Interviewer: The target is a DUF1540 domain-containing protein from Lachnospiraceae.

Target sequence: MATLSCDAKNCMHNDAPYCCISHICVGGTKAMTEAETCCDNFKEKGSMAMNSACGQSRPNPMVDIECKACHCVYNENYHCRAEAVNICGPSASVCDETRCATFQAK

Starting nanobody, numbered sequentially: QVQLQESGGGLVQPGGSLRLSCAASGSTSGINAMGWYRQAPGKQREPVAISLRNGSTFYAEPVKGRFTISRDNAQNKVYLQMNSLKPEDTAVYYCWLQTESDLRLSWGQGTQVTVSS

Modelled complex:
Amino acid sequence: MATLSCDAKNCMHNDAPYCCISHICVGGTKAMTEAETCCDNFKEKGSMAMNSACGQSRPNPMVDIECKACHCVYNENYHCRAEAVNICGPSASVCDETRCATFQAK
Amino acid sequence: QVQLQESGGGLVQPGGSLRLSCAASGSTSGINAMGWYRQAPGKQREPVAISLRNGSTFYAEPVKGRFTISRDNAQNKVYLQMNSLKPEDTAVYYCWLQTESDLRLSWGQGTQVTVSS
């Protein structure tokens, strides 16, 4: 569990600065920089936005973070050990335009 | 700059209670959340309890039903009432906050809580 903050306001799961889903996966299996990571759960807002995981629930800053970026110092067996994680993508319209700003190469 | 000051830590027997306090000062406008982390010996710092601006509270599973977070918004203080304490609750407890303008967490210096007979 870590505190997750995210500025990807165009994501259907975003209720700035917190995320409405309780589990995310950071992608970027071969990432050596934060720019090569992404939030796999990013989904652009659209006609389905009100069917998001937020429903009647509130955003919860405590999120379980799976991570495919195995070169990150915080990655342990595909799980993030960082205390706090920041996902950045204020202009994102696809997941590749998001990134884990907490990423740090080994 | 925001400054955080914890108090209320100490030594307590198993089954006992403590109340932690944290006061925020400095640039405290726009606080989205305040809360507590803890770091037990040999472990990573982990979230314990979070209080959002809208009054919502969240707890880590090991402390649910035993710990209660509360806030005094007029004084920018956050409290952690810890009941039914166990030896595994022994840790340094850190107050933290997050503002609208900076997604990074601001931290206090920590207060030691020791649960031992």

Designer: All structures and binding changes here come from computational predictions, not measurements.

Interviewer: If the binder carried Leu52 to Pro and Ser56 to Lys, would it bind more strongly?

Designer: No, predicted binding weakens. In the starting CDR2 loop, Leu52 rests against the target's Tyr18 and Pro61, and Ser56 hydrogen-bonds to the target's Arg58. The variant has no reliable placement. Proline may distort the loop, or lysine may repel that arginine.

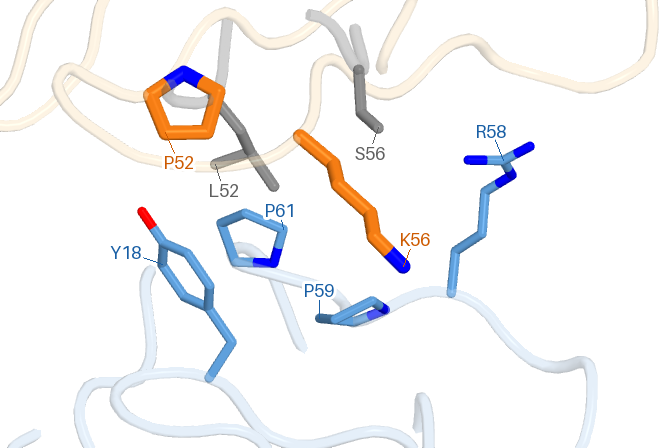
Leu52 to Pro and Ser56 to Lys near target Tyr18, Arg58 and Pro61, with old side chains gray, new ones orange and target residues blue. The close-ups each come from a single predicted structure, whose polar contacts are dashed; only those that persist from model to model count as bonds in the text.

Interviewer: Do Asn32 to Arg and Phe58 to Thr improve on the starting affinity?

Designer: No, predicted affinity is poorer. Asn32, in CDR1, touches the target's Tyr18, while Phe58, in CDR2, lies along the target loop from Arg58 to Pro61. Threonine offers less surface to cover that loop, but the new binding position is too uncertain to blame either substitution.

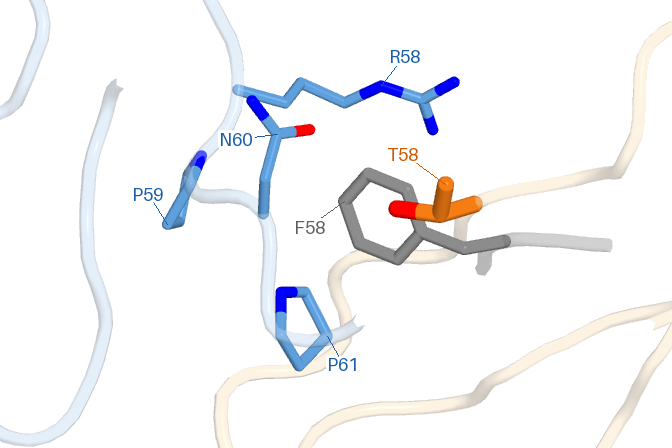
Phe58 to Thr beside target Arg58 through Pro61.

Interviewer: Would a variant with Asn32 to Lys and Leu103 to Met beat the starting design?

Designer: Probably not; it is predicted to fall short. Leu103, in CDR3, sits against the target's Ser5. Methionine is more flexible, and lysine brings a charge near the target's Tyr18, but no dependable complex emerges to show what either does.

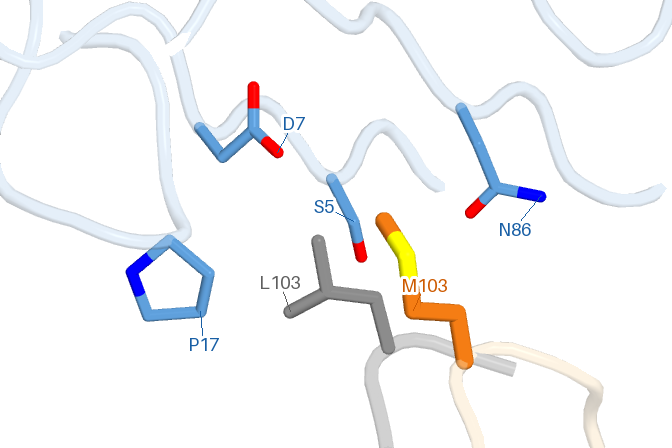
Leu103 to Met near target Ser5, Asp7, Pro17 and Asn86.

Interviewer: Before I order Asn32 to Ser with Leu105 to Tyr, do they hurt binding?

Designer: Yes, predicted binding suffers. Leu105, in CDR3, contacts the target's strand residues Thr3 and Ala84. Tyrosine may be too bulky there, or serine too short to reach the target's Tyr18. The variant's placement is unresolved, so both are guesses.

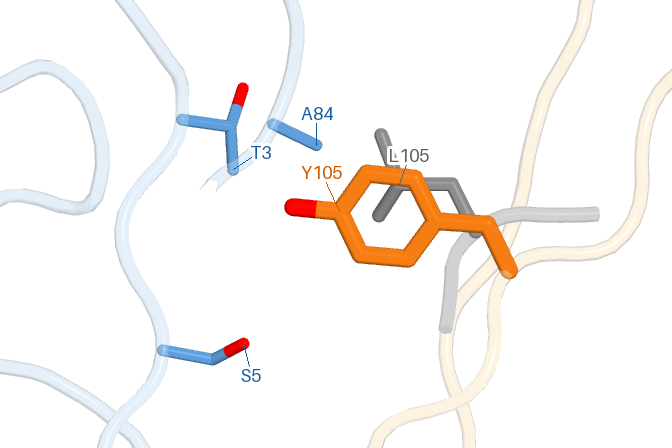
Leu105 to Tyr near target Thr3, Ser5 and Ala84.

Interviewer: How do Asn32 to Lys and Leu103 to Ile alter the interaction?

Designer: The modelled interaction is diminished, again without a trustworthy complex to replace the contacts with the target's Tyr18 and Ser5. Both Lys32 variants lose, which casts suspicion on lysine, though each also changes Leu103. The starting design stays.

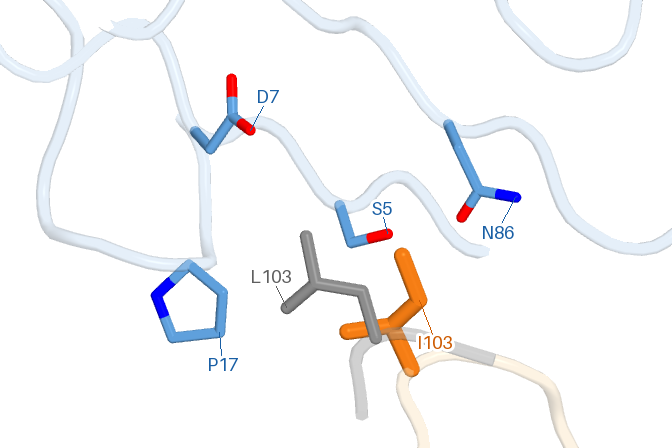
Leu103 to Ile near target Ser5, Asp7, Pro17 and Asn86.

Interviewer: Would Leu52 to Ile and Trp96 to Phe strengthen binding?

Designer: Yes, predicted binding gets much stronger, and both are carried forward. Ile52 meets the target's Tyr18 and Pro61 as leucine did, and Phe96, in CDR3, only grazes the target's Thr3, like tryptophan. These contacts don't explain the gain. Isoleucine branches closer to the backbone and might steady CDR2, but either substitution could be responsible.

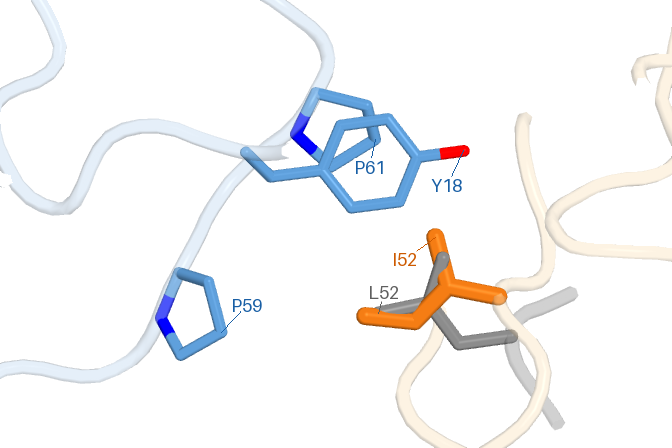
Leu52 to Ile near target Tyr18, Pro59 and Pro61.

Interviewer: Do Ile52 to Leu and Phe58 to Val give better affinity than the best design so far?

Designer: No, computed affinity is poorer. Leu52 keeps the same partners. Phe58 touches the target's Arg58, Asn60 and Pro61, whereas the smaller valine reaches Pro61 and Met62. Reduced coverage of that loop may contribute, as may the return to leucine.

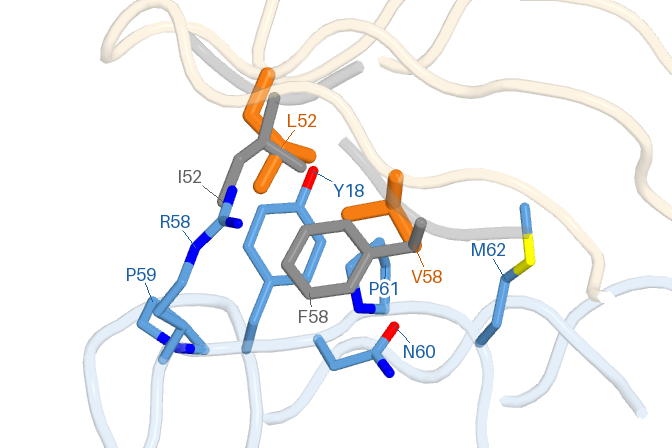
Ile52 to Leu and Phe58 to Val near target Tyr18 and Arg58 through Met62.

Interviewer: Would Ile50 to Lys with Phe58 to Arg beat the best design so far?

Designer: Probably not; it is predicted to fall far short, with no reliable binding position. Ile50, in CDR2, nestles against the target's Pro61 and Met62. Replacing two hydrophobic side chains with positive ones plausibly suits neither that greasy patch nor the target's nearby Arg58.

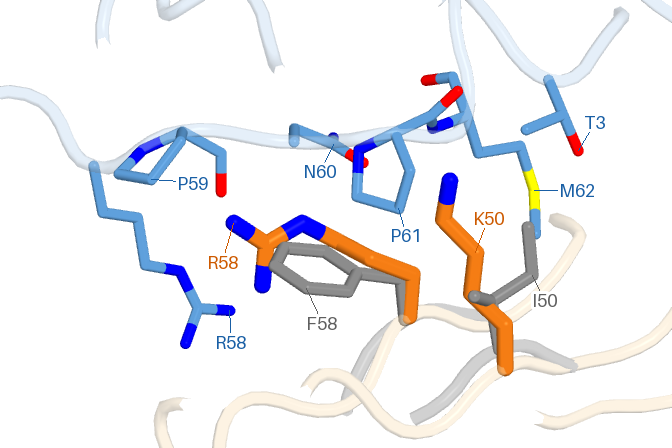
Ile50 to Lys and Phe58 to Arg, overlaid on the earlier design's pose, near target Arg58 through Met62.

Interviewer: Do Ser56 to Tyr and Phe58 to Ser hurt binding?

Designer: No, they are predicted to help, and both are kept. Ser56 has no consistent contact by now, whereas Tyr56 lies against the target's Arg58 and Pro59. Ser58 gives up the ring's packing but hydrogen-bonds to the target's Asn60 and touches Met62. Tyrosine may take over covering the loop, making a small polar residue useful at 58.

Nearby, the binder's Ile52 reaches target Pro59. The binder also gains hydrogen bonds from Arg53 to the backbone of target Ala16, and from its Thr57 backbone to target Arg58.

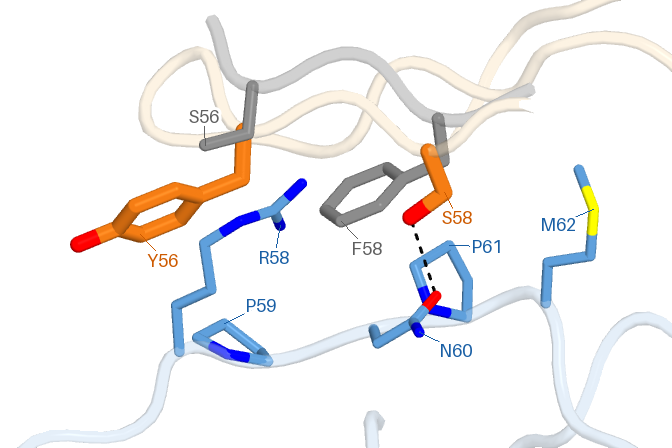
Ser56 to Tyr and Phe58 to Ser beside target Arg58 through Met62.

Interviewer: What do Ser58 to Tyr and Leu103 to Gly do to the interaction?

Designer: The predicted interaction is greatly diminished, and the variant has no credible placement. Glycine removes the side chain touching the target's Ser5 and Asn86. Tyrosine replaces the serine bonded to the target's Asn60 and might crowd the binder's Tyr56.

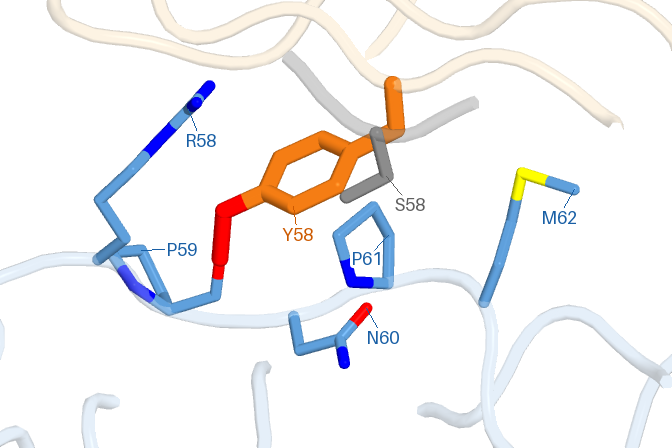
Ser58 to Tyr beside target Arg58 through Met62.

Interviewer: With Ile52 to Leu and Tyr56 to Ser, would binding get stronger?

Designer: No, it is expected to weaken sharply. Both positions lose the target's Pro59, and Ser56 only brushes the target's Arg58. The binder's Asn32 loses target Pro17, and hydrogen bonds from its Gln44 and Arg53 to target Arg81 and Ala16 disappear. This suggests Ser58 depends on Ile52, Tyr56 or both.

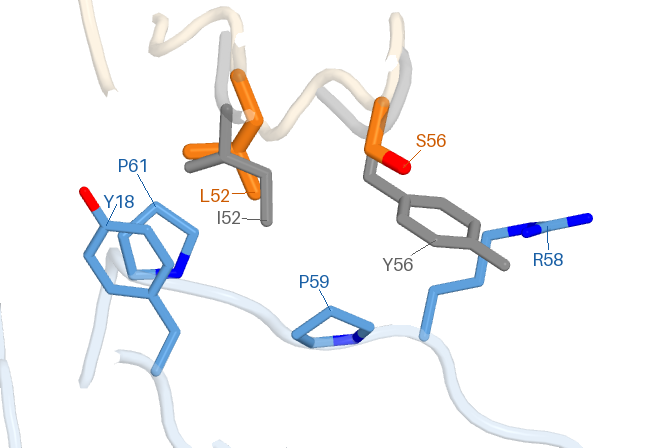
Ile52 to Leu and Tyr56 to Ser near target Tyr18, Arg58, Pro59 and Pro61.

Interviewer: Do Tyr59 to Val and Leu105 to Met improve affinity?

Designer: No, predicted affinity is poorer. CDR2 position 59 hardly meets the target's Met62 either way, but Met105 only skims the target's Thr3 and Ala84, where leucine sits snugly. The binder's Ile50 and Ser58 gain target Thr3 and Pro61, respectively. However, its Asn32 and Gln98 lose target Tyr18, and its Ser58 loses the bond to target Asn60, suggesting a shifted fit.

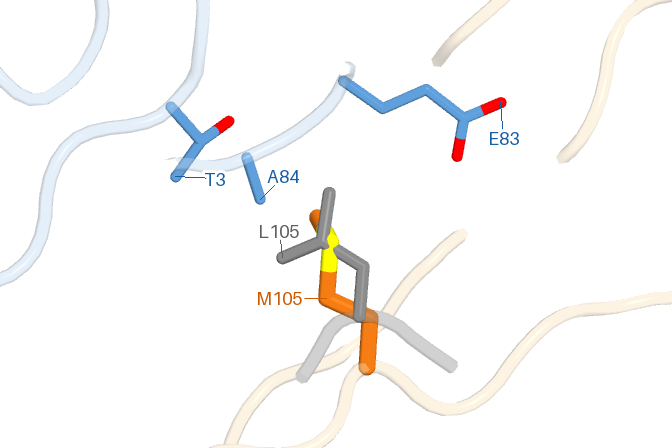
Leu105 to Met near target Thr3, Glu83 and Ala84.

Interviewer: Would Asn32 to Leu with Ile52 to Leu beat the best design so far?

Designer: Probably not; it falls short in the prediction. Leu32 contacts the target's Pro17 and Tyr18 as asparagine does, and position 52 keeps its partners. The binder's Leu103 gains target Pro17, but its Arg53 loses the bond to target Ala16, a possible cost.

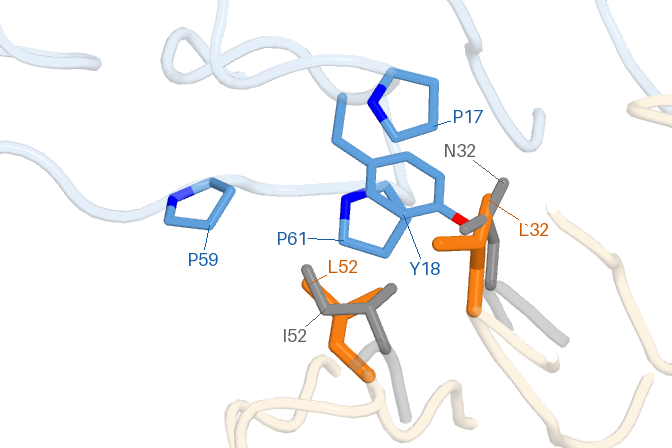
Asn32 to Leu and Ile52 to Leu near target Pro17, Tyr18, Pro59 and Pro61.

Interviewer: Before I order Ile50 to Val with Ile52 to Leu, do they hurt?

Designer: Yes, predicted binding suffers badly. Both positions keep their partners, including the target's Pro61, yet the binder's Arg53 and Thr57 lose their hydrogen bonds to the target. Valine is one carbon smaller, so the pair may seat CDR2 less well.

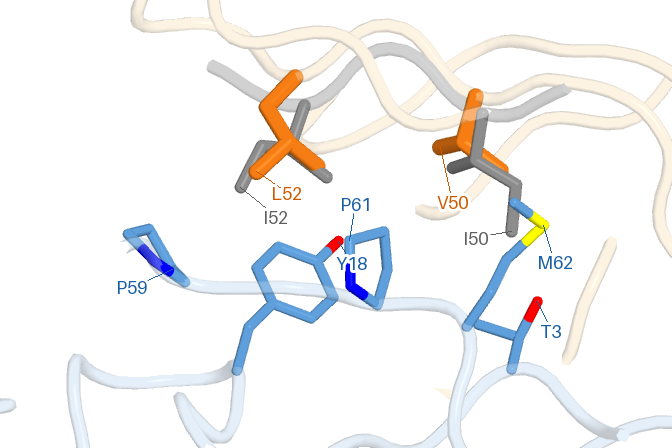
Ile50 to Val and Ile52 to Leu near target Tyr18, Pro59, Pro61 and Met62.

Interviewer: How do Ile52 to Leu and Tyr56 to Ile change the interaction?

Designer: The computed interaction is diminished. Ile56 still touches the target's Arg58 and Pro59, but Leu52 loses that proline, and hydrogen bonds from the binder's Gln44, Arg53 and Thr57 vanish. Every return to Leu52 has lost, which points toward isoleucine, although leucine is never restored alone.

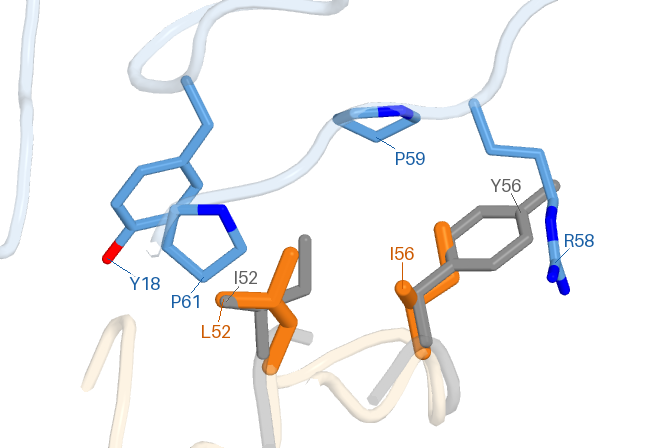
Ile52 to Leu and Tyr56 to Ile near target Tyr18, Arg58, Pro59 and Pro61.

Interviewer: Would Ile50 to Phe and Ser58 to Asp make binding stronger?

Designer: No, predicted binding is far weaker, and the binder's placement becomes uncertain. Phenylalanine may overfill the space by the target's Pro61 and Met62. Aspartate puts a charge beside that methionine and cannot donate a hydrogen bond as serine can.

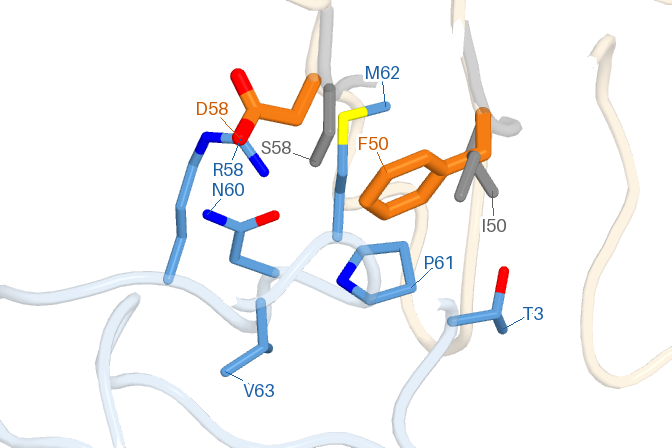
Ile50 to Phe and Ser58 to Asp, overlaid on the earlier design's pose, near target Asn60 through Val63.

Interviewer: Do Asn32 to Leu and Leu103 to Arg give better affinity than the best design so far?

Designer: Yes, predicted affinity is better, and both are kept. Leu32 holds the contacts with the target's Pro17 and Tyr18. Arg103 gives up the target's Ser5, retains Asn86, adds Pro17 and forms a salt bridge with Asp7. The binder's Ser58 also gains target Pro61. The new charge pair is a plausible cause, though neither substitution is tested alone.

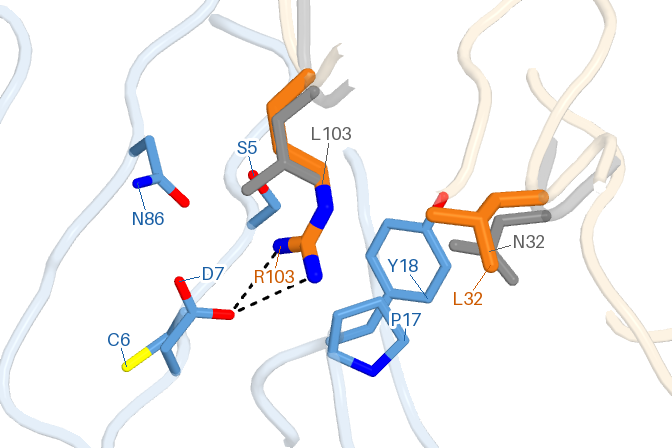
Asn32 to Leu and Leu103 to Arg near target Asp7, Pro17, Tyr18 and Asn86.

Interviewer: Which design is best overall?

Designer: That last one, with a confidently modelled interface and far better predicted binding than the start. It carries Asn32 to Leu, Leu52 to Ile, Ser56 to Tyr, Phe58 to Ser, Trp96 to Phe and Leu103 to Arg.

Final sequence: QVQLQESGGGLVQPGGSLRLSCAASGSTSGILAMGWYRQAPGKQREPVAISIRNGYTSYAEPVKGRFTISRDNAQNKVYLQMNSLKPEDTAVYYCFLQTESDRRLSWGQGTQVTVSS

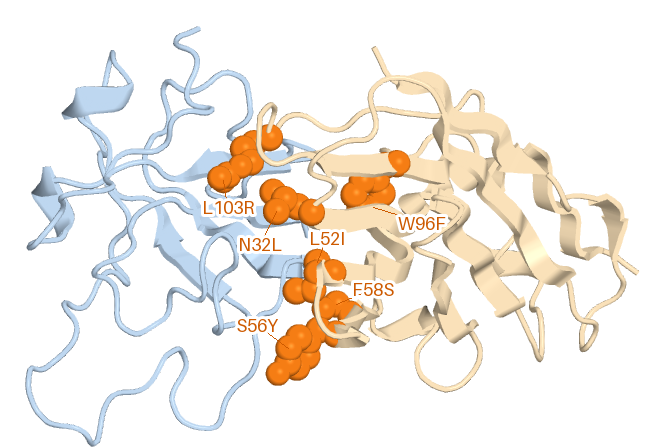
The final complex, with the target pale blue, the binder pale orange and side chains that differ from the start as orange spheres.

Interviewer: What does this target want from a binder?

Designer: The predictions favor a CDR2 fitted closely to the target loop from Arg58 to Met62. That means isoleucines at 50 and 52, aromatic Tyr56 paired with small, polar Ser58, and hydrogen bonds from Arg53 and the Thr57 backbone.

Elsewhere they favor positively charged Arg103 facing target Asp7, hydrophobic Leu32 against target Pro17 and Tyr18, and Leu105 on target Thr3 and Ala84. Phe96 accompanies a large gain despite little contact. The binder's framework residues Tyr37 and Arg45 hold target Glu83, though neither is varied.

They disfavor charge at 50 or 58, resizing Ile50 or Leu105, restoring Leu52, and lysine or arginine at 32. Since every trial pairs two substitutions, each single-position preference remains an inference.